Biochemist: Which surface of the target does this nanobody cover? The target is a MoaD/ThiS family protein from the TACK group of archaea.

Its sequence is: MPKVNVNYFANLRELMGVREEKYKVKEGTTLADLLLTHIPNKHPKVSERWKIQVFEIEGGEIKYERDGTPSLKYLVLINGISYTSIREGKKRPGLRYKLKDGDDISILPPVGGG

The starting nanobody is: EVQLVESGGGLVQPGGSLRLSCAASGFTSGKSLDIWVRQAPGKGLEWVSEISQDGSNIFYPDSVKGRFTISRDNAKNTLYLQMNSLRPEDTAVYYCAKIVISSGGRVSEYRGQGTLVTVSS

Computed backbone of the complex, before any changes:
């Protein structure tokens, strides 16, 4: 089972109550699964605030991209590299990136002009 | 080489105002998020406010919303926190902090030495 580390920055440290935490997940678990399911399930008291802060919201619900993955408001780095930049062959998995043992995930508010 | 220096702390009566400053130097170009955090005696760090480098993303927790205002002067590389309607529970050491994402995606976090704010009659 992959074991991953999640680092929270800025206001997320207050929301989550920790600076970092580890998750053991099934093989094949994606970054989207981590953000939508594993993290909020571990923090049920703040799961709605997590949703509103981290994801783009449209009509009171998470906005989804054309590929069926959620649209993020926050930045997510995998081992120091934006999830949008990671390649598997000729493709970029985005939020469908499959988590690997030892992955270090950093989650932070938007940092500059966008 | 990299420095964050806070100033503007002091003793103030309840209902009073203070303006904190944080002078930044030694930083290279990159996207950043500027933050005020505080630590009350015997307590953990509490996030107080944040602002993105271009000013487009500003956030406050409910405990200070409407009383505190974060701002930046990019020409002077200075971060500010205007604190109004101060209460005894705002007593804390206030730190400025900066999160920088380099062009290679590396996240670096910096924090100053802090400035003490005491709200007491």

Structural biologist: It covers a hydrophobic patch on the target's strands, made of Phe9, Leu77 and Leu108, and the tail from Pro109 to Gly113. Alongside lie Ala10 and a polar group of Asn11, Arg13, Glu14 and Arg19. Numbering runs sequentially along each chain, with no antibody scheme. The structures and every shift in binding are computed, and none has been checked by experiment.

Biochemist: The first round is Gly105→Ala in the binder's CDR3, where the glycine only grazes target Leu77 and Gly80. Does that help or hurt binding?

Structural biologist: Neither, by prediction, so the starting design remains our baseline. Ala105 makes a backbone-to-backbone hydrogen bond with target Gly80, which apparently adds little.

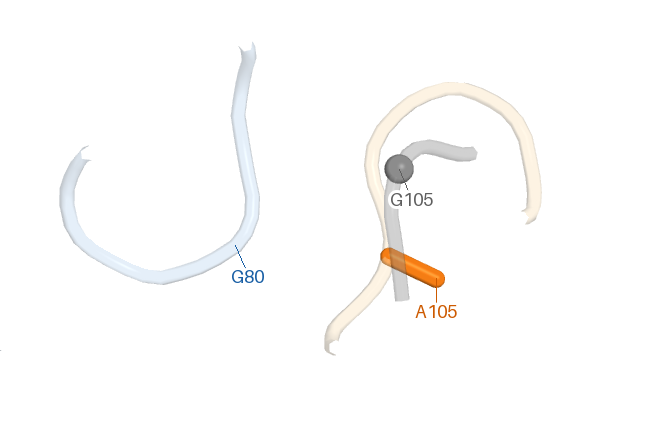
Gly105→Ala beside target Gly80, with the old side chain in gray, the new one in orange and the target in blue. The close-ups each come from a single predicted structure, whose polar contacts are dashed; some don't hold up in repeat predictions, and the text doesn't count them.

Biochemist: In CDR3, Ile99 rests against target Phe9 and Gly104 brushes Gly80. What does Ile99→Pro + Gly104→Arg do to the strength of the complex?

Structural biologist: It is predicted to weaken it greatly, and no reliable bound arrangement emerges. Proline may distort the loop and forfeit the Phe9 contact, but either mutation could be responsible.

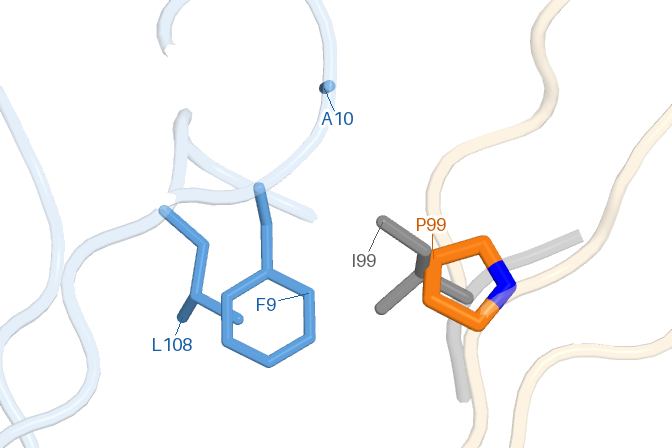
Ile99→Pro overlaid on the baseline's pose, near target Phe9, Ala10 and Leu108.

Biochemist: Glu50 in CDR2 hydrogen-bonds to the side chain and backbone of target Asn11 and touches Pro109. Is the Glu50→Phe version a better binder than the baseline?

Structural biologist: No, it's a poorer one in the predictions, and its placement is uncertain. Phenylalanine's side chain cannot make either hydrogen bond, which is the likely cost.

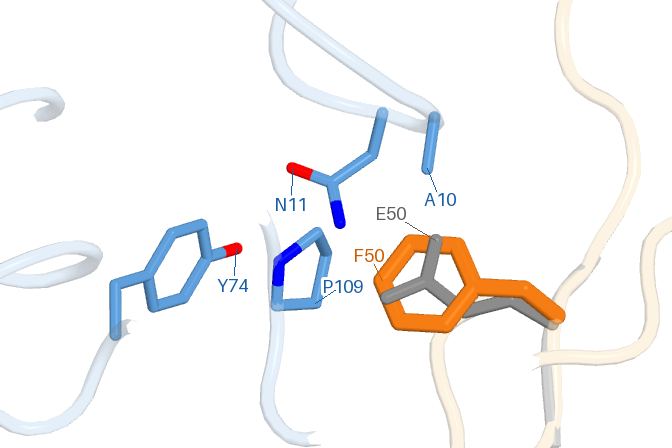
Glu50→Phe overlaid on the baseline's pose, with target Ala10, Asn11, Tyr74 and Pro109.

Biochemist: Ile101 in CDR3 leans on target Val111. Does Ile101→Phe help or hurt?

Structural biologist: It hurts predicted binding. There is no dependable structure to read contacts from, but the ring may be too bulky beside the target's tail.

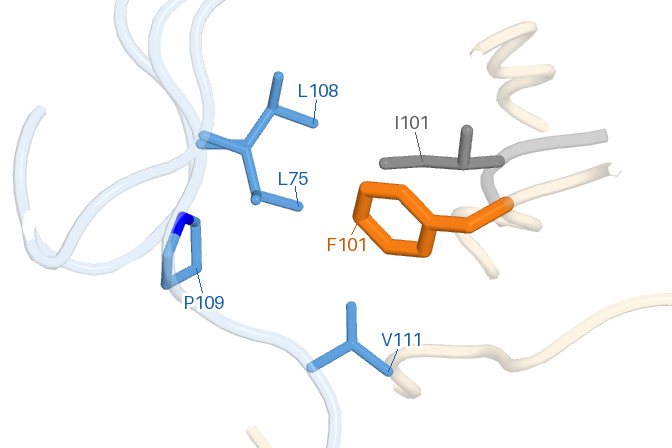
Ile101→Phe among target Leu75, Leu108, Pro109 and Val111.

Biochemist: And what does Ile101→Tyr, at that same Val111 contact, do to the complex?

Structural biologist: It weakens the modelled complex too, again leaving the binding mode unresolved. Both aromatics lose, which suggests that this site prefers a smaller aliphatic side chain.

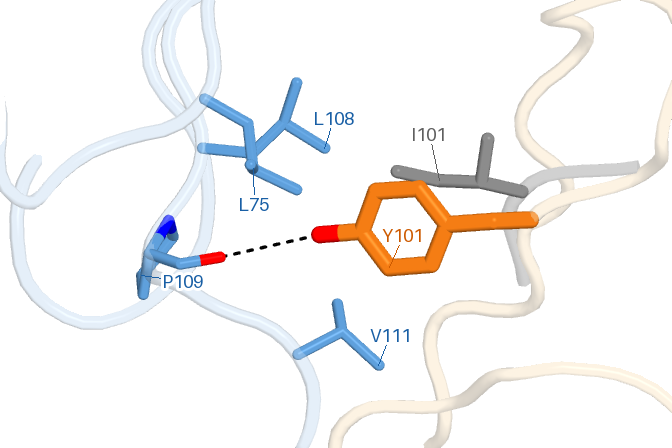
Ile101→Tyr among target Leu75, Leu108, Pro109 and Val111.

Biochemist: Val107 in CDR3 sits on target Phe9, Leu77 and Leu108. Does Val107→Ile make a better binder?

Structural biologist: Yes, a far better one by prediction, and it becomes the baseline. Ile107 keeps Phe9 and Leu77 but no longer Leu108, while binder Ile99 picks up target Ala10. The extra carbon may fit the hydrophobic patch more snugly, though the contacts alone don't explain so large a gain.

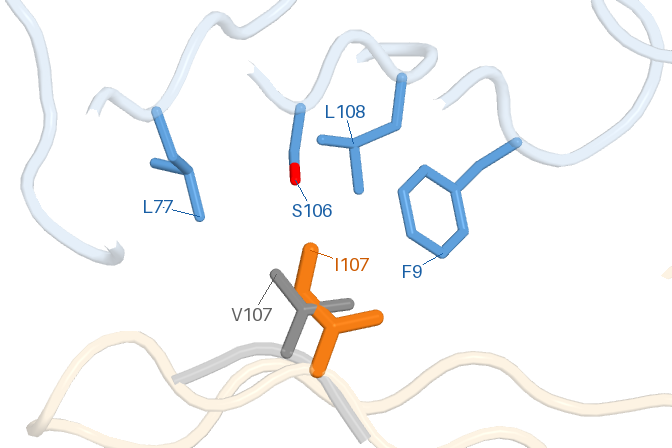
Val107→Ile with target Phe9, Leu77, Ser106 and Leu108.

Biochemist: Asn57 in CDR2 touches target Pro110, and Ser102 in CDR3 has no consistent partner. Does Asn57→Asp + Ser102→Thr help or hurt?

Structural biologist: It helps computed binding, and both mutations enter the baseline. Asp57 still touches Pro110, Thr102 finds no lasting contact, and the binder's framework Trp47 regains its starting contact with target Glu14. That offers no clear cause, and neither mutation can be credited alone.

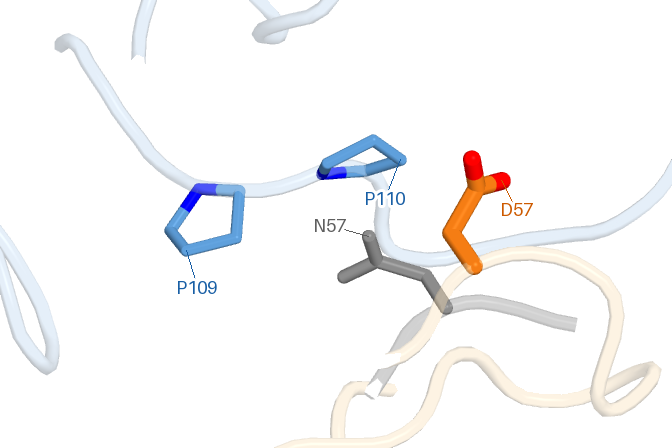
Asn57→Asp next to target Pro109 and Pro110.

Biochemist: With Asp57 now against target Pro110, what does Asp57→Tyr do to the strength of the complex?

Structural biologist: It is expected to strengthen it, so Tyr57 is carried forward. The tyrosine hydrogen-bonds to target Asn11 and Tyr74 and lies against Tyr74, Pro109 and Pro110, while binder Ile35 recovers its contact with target Ala10. The ring probably suits the nonpolar prolines and carries its hydroxyl to partners that aspartate cannot reach.

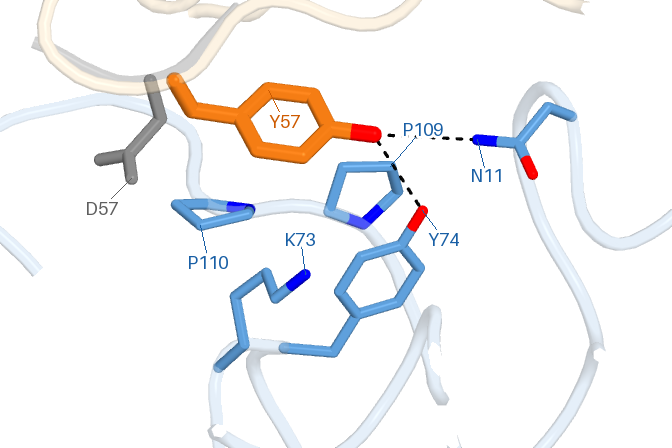
Asp57→Tyr with target Asn11, Lys73, Tyr74, Pro109 and Pro110.

Biochemist: Leu33 in CDR1 contacts target Pro109 and Val111. Is the Leu33→Tyr version a better binder?

Structural biologist: No, it's predicted to be far poorer. Tyr33 itself touches everything from target Leu108 to Val111 and hydrogen-bonds to the Pro109 backbone. But elsewhere in the binder, Gln53 loses its backbone hydrogen bond to target Val111, Ile101 comes off that same valine, and Tyr57 stops packing against target Tyr74. The larger ring seems to win its contacts at its neighbors' expense.

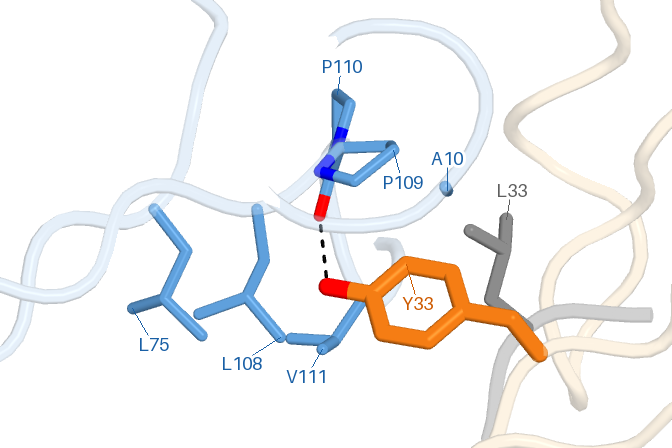
Leu33→Tyr with target Ala10, Leu75 and Leu108 through Val111.

Biochemist: Ser56 in CDR2 makes no persistent contact with the target. Does Ser56→Gly help or hurt?

Structural biologist: Neither, as modelled, and the baseline keeps serine. Glycine doesn't engage the target either, so there is presumably little at stake.

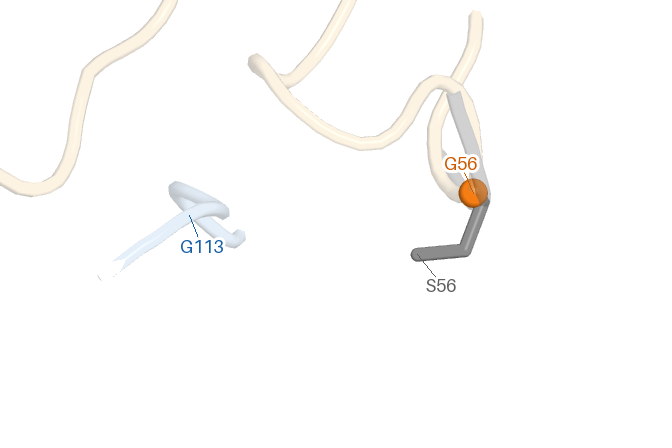
Ser56→Gly shown with target Gly113.

Biochemist: Ser32 in CDR1 shares a backbone-to-backbone hydrogen bond with target Val111. What does Ser32→Asn do to the complex?

Structural biologist: Nothing notable to its predicted strength, so the baseline stands. Asn32 keeps the bond, and binder Lys31 adds a contact with target Gly112. A main-chain bond can plausibly form with either side chain.

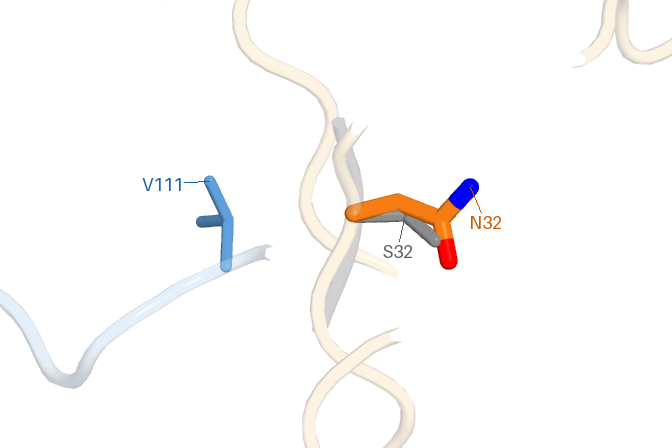
Ser32→Asn beside target Val111.

Biochemist: Phe59 in CDR2 lies over target Asn11. Does Phe59→Val give a better binder than the baseline?

Structural biologist: No, a much poorer one in the predictions. Val59 hardly reaches Asn11, and binder Trp47 loses target Ala10. New contacts from binder Lys31 to target Gly112 and from binder Ile107 to target Leu108 don't compensate. Valine is probably too short to cover Asn11 as a ring does.

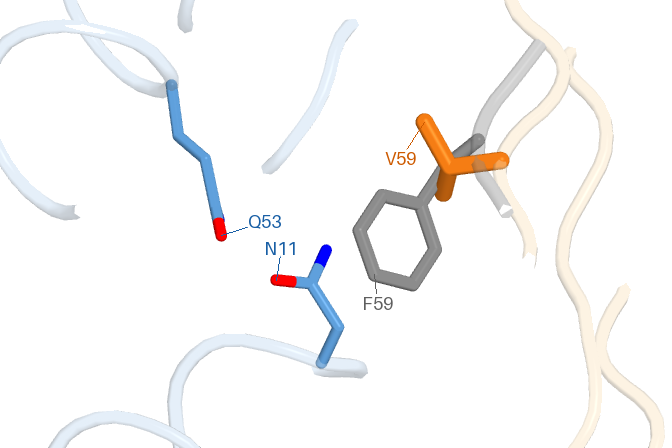
Phe59→Val with target Asn11 and Gln53.

Biochemist: Binder Tyr57 engages target Asn11, Tyr74 and the two tail prolines, while Ile107 covers target Phe9 and Leu77. Does Tyr57→Trp + Ile107→Asn help or hurt?

Structural biologist: It hurts predicted binding badly, leaving no trustworthy pose. Tryptophan lacks the tyrosine hydroxyl, and asparagine brings a polar amide to a hydrophobic patch. Either could matter, and this round cannot separate them.

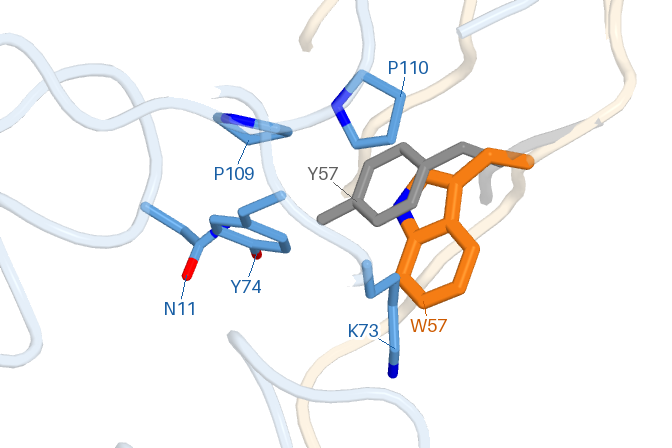
Tyr57→Trp overlaid on the baseline's pose, with target Asn11, Lys73, Tyr74, Pro109 and Pro110.

Biochemist: Leu33→Tyr + Tyr57→Thr replaces that same tyrosine, along with the leucine on target Pro109 and Val111. What happens to the strength of the complex?

Structural biologist: It is computed to fall sharply, and the binder cannot be placed with confidence. Leu33→Tyr is very costly alone and may be enough to explain this. Threonine probably gives up the reach of Tyr57 too, but its share is unknown.

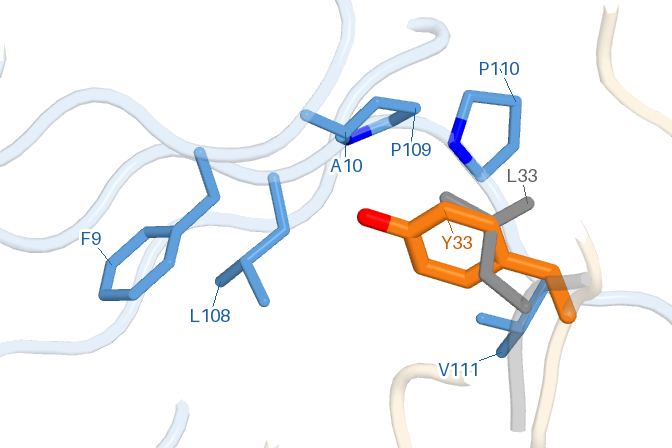
Leu33→Tyr with target Phe9, Ala10 and Leu108 through Val111.

Biochemist: Back to the binder's ring over target Asn11: is the Phe59→Tyr version a better binder?

Structural biologist: No, they're predicted to be on par, and Phe59 stays. Tyr59 still covers Asn11. Taken with the valine result, this suggests that the ring matters and the hydroxyl is merely tolerated.

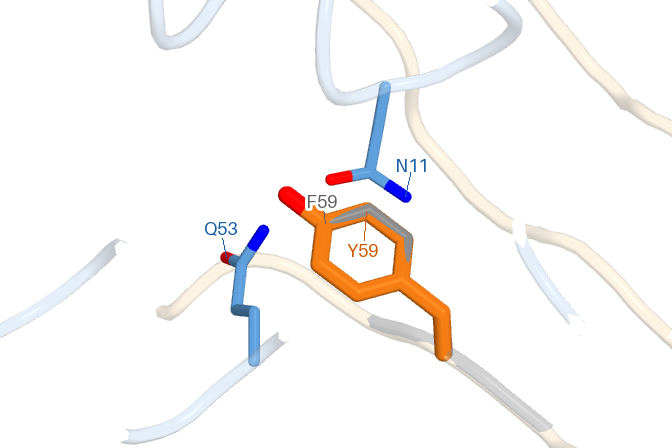
Phe59→Tyr with target Asn11 and Gln53.

Biochemist: Binder Glu109 in CDR3 forms salt bridges with target Arg13 and Arg19 and touches Phe9. Does Glu109→Lys help or hurt?

Structural biologist: It hurts modelled binding severely, and no convincing complex forms. The likely reason is that lysine removes both salt bridges and sets a positive charge against two arginines.

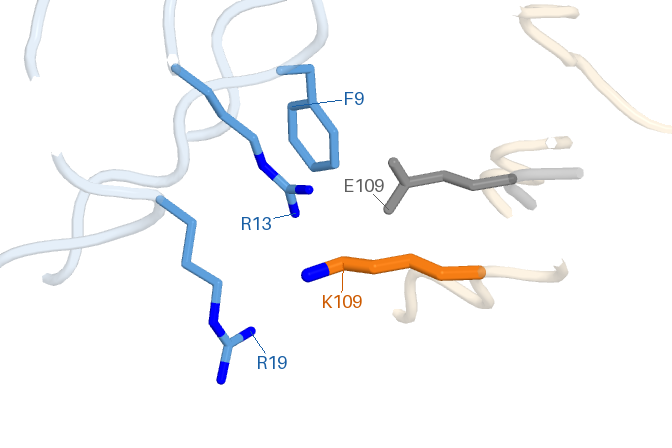
Glu109→Lys with target Phe9, Arg13 and Arg19.

Biochemist: Which design ranks best overall?

Structural biologist: The one carrying Asn57→Tyr + Ser102→Thr + Val107→Ile relative to the start. It is predicted to bind far better than the starting nanobody, and its interface is modelled with confidence.

Its sequence is: EVQLVESGGGLVQPGGSLRLSCAASGFTSGKSLDIWVRQAPGKGLEWVSEISQDGSYIFYPDSVKGRFTISRDNAKNTLYLQMNSLRPEDTAVYYCAKIVITSGGRISEYRGQGTLVTVSS

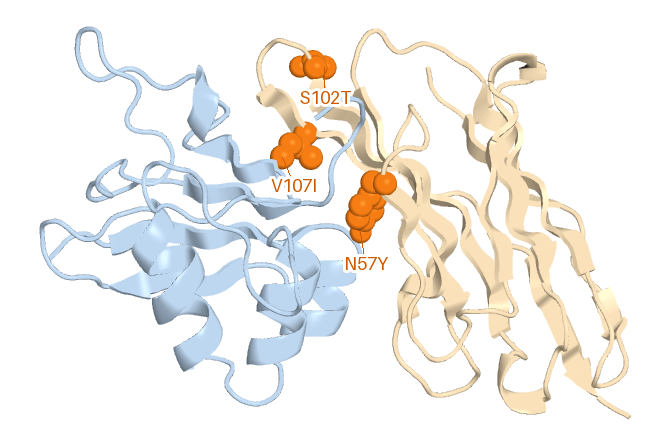
The whole final complex, with the target in pale blue, the binder in pale orange, and binder Tyr57, Thr102 and Ile107 as orange spheres.

Biochemist: So what does this target want from a binder?

Structural biologist: The predictions favor aliphatic side chains on its hydrophobic surface: binder Ile107 on target Phe9 and Leu77, Ile99 on Phe9 and Ala10, and Leu33 and Ile101 against Val111. The backbones of binder Ser32 and Gln53 also hold that valine. Around target Asn11, they favor the binder's Glu50 for hydrogen bonds, phenylalanine or tyrosine at position 59, and Tyr57 reaching across to target Tyr74 and the prolines. Facing target Arg13 and Arg19, they favor the negative charge of binder Glu109.

They argue against tyrosine at binder position 33, phenylalanine or tyrosine at 101, phenylalanine at 50, a side chain as short as valine at 59, and a positive charge at 109. Proline at 99 and asparagine at 107 are suspect, though each appears only in a pair. Added bulk seems to pay only where the neighboring contacts survive it.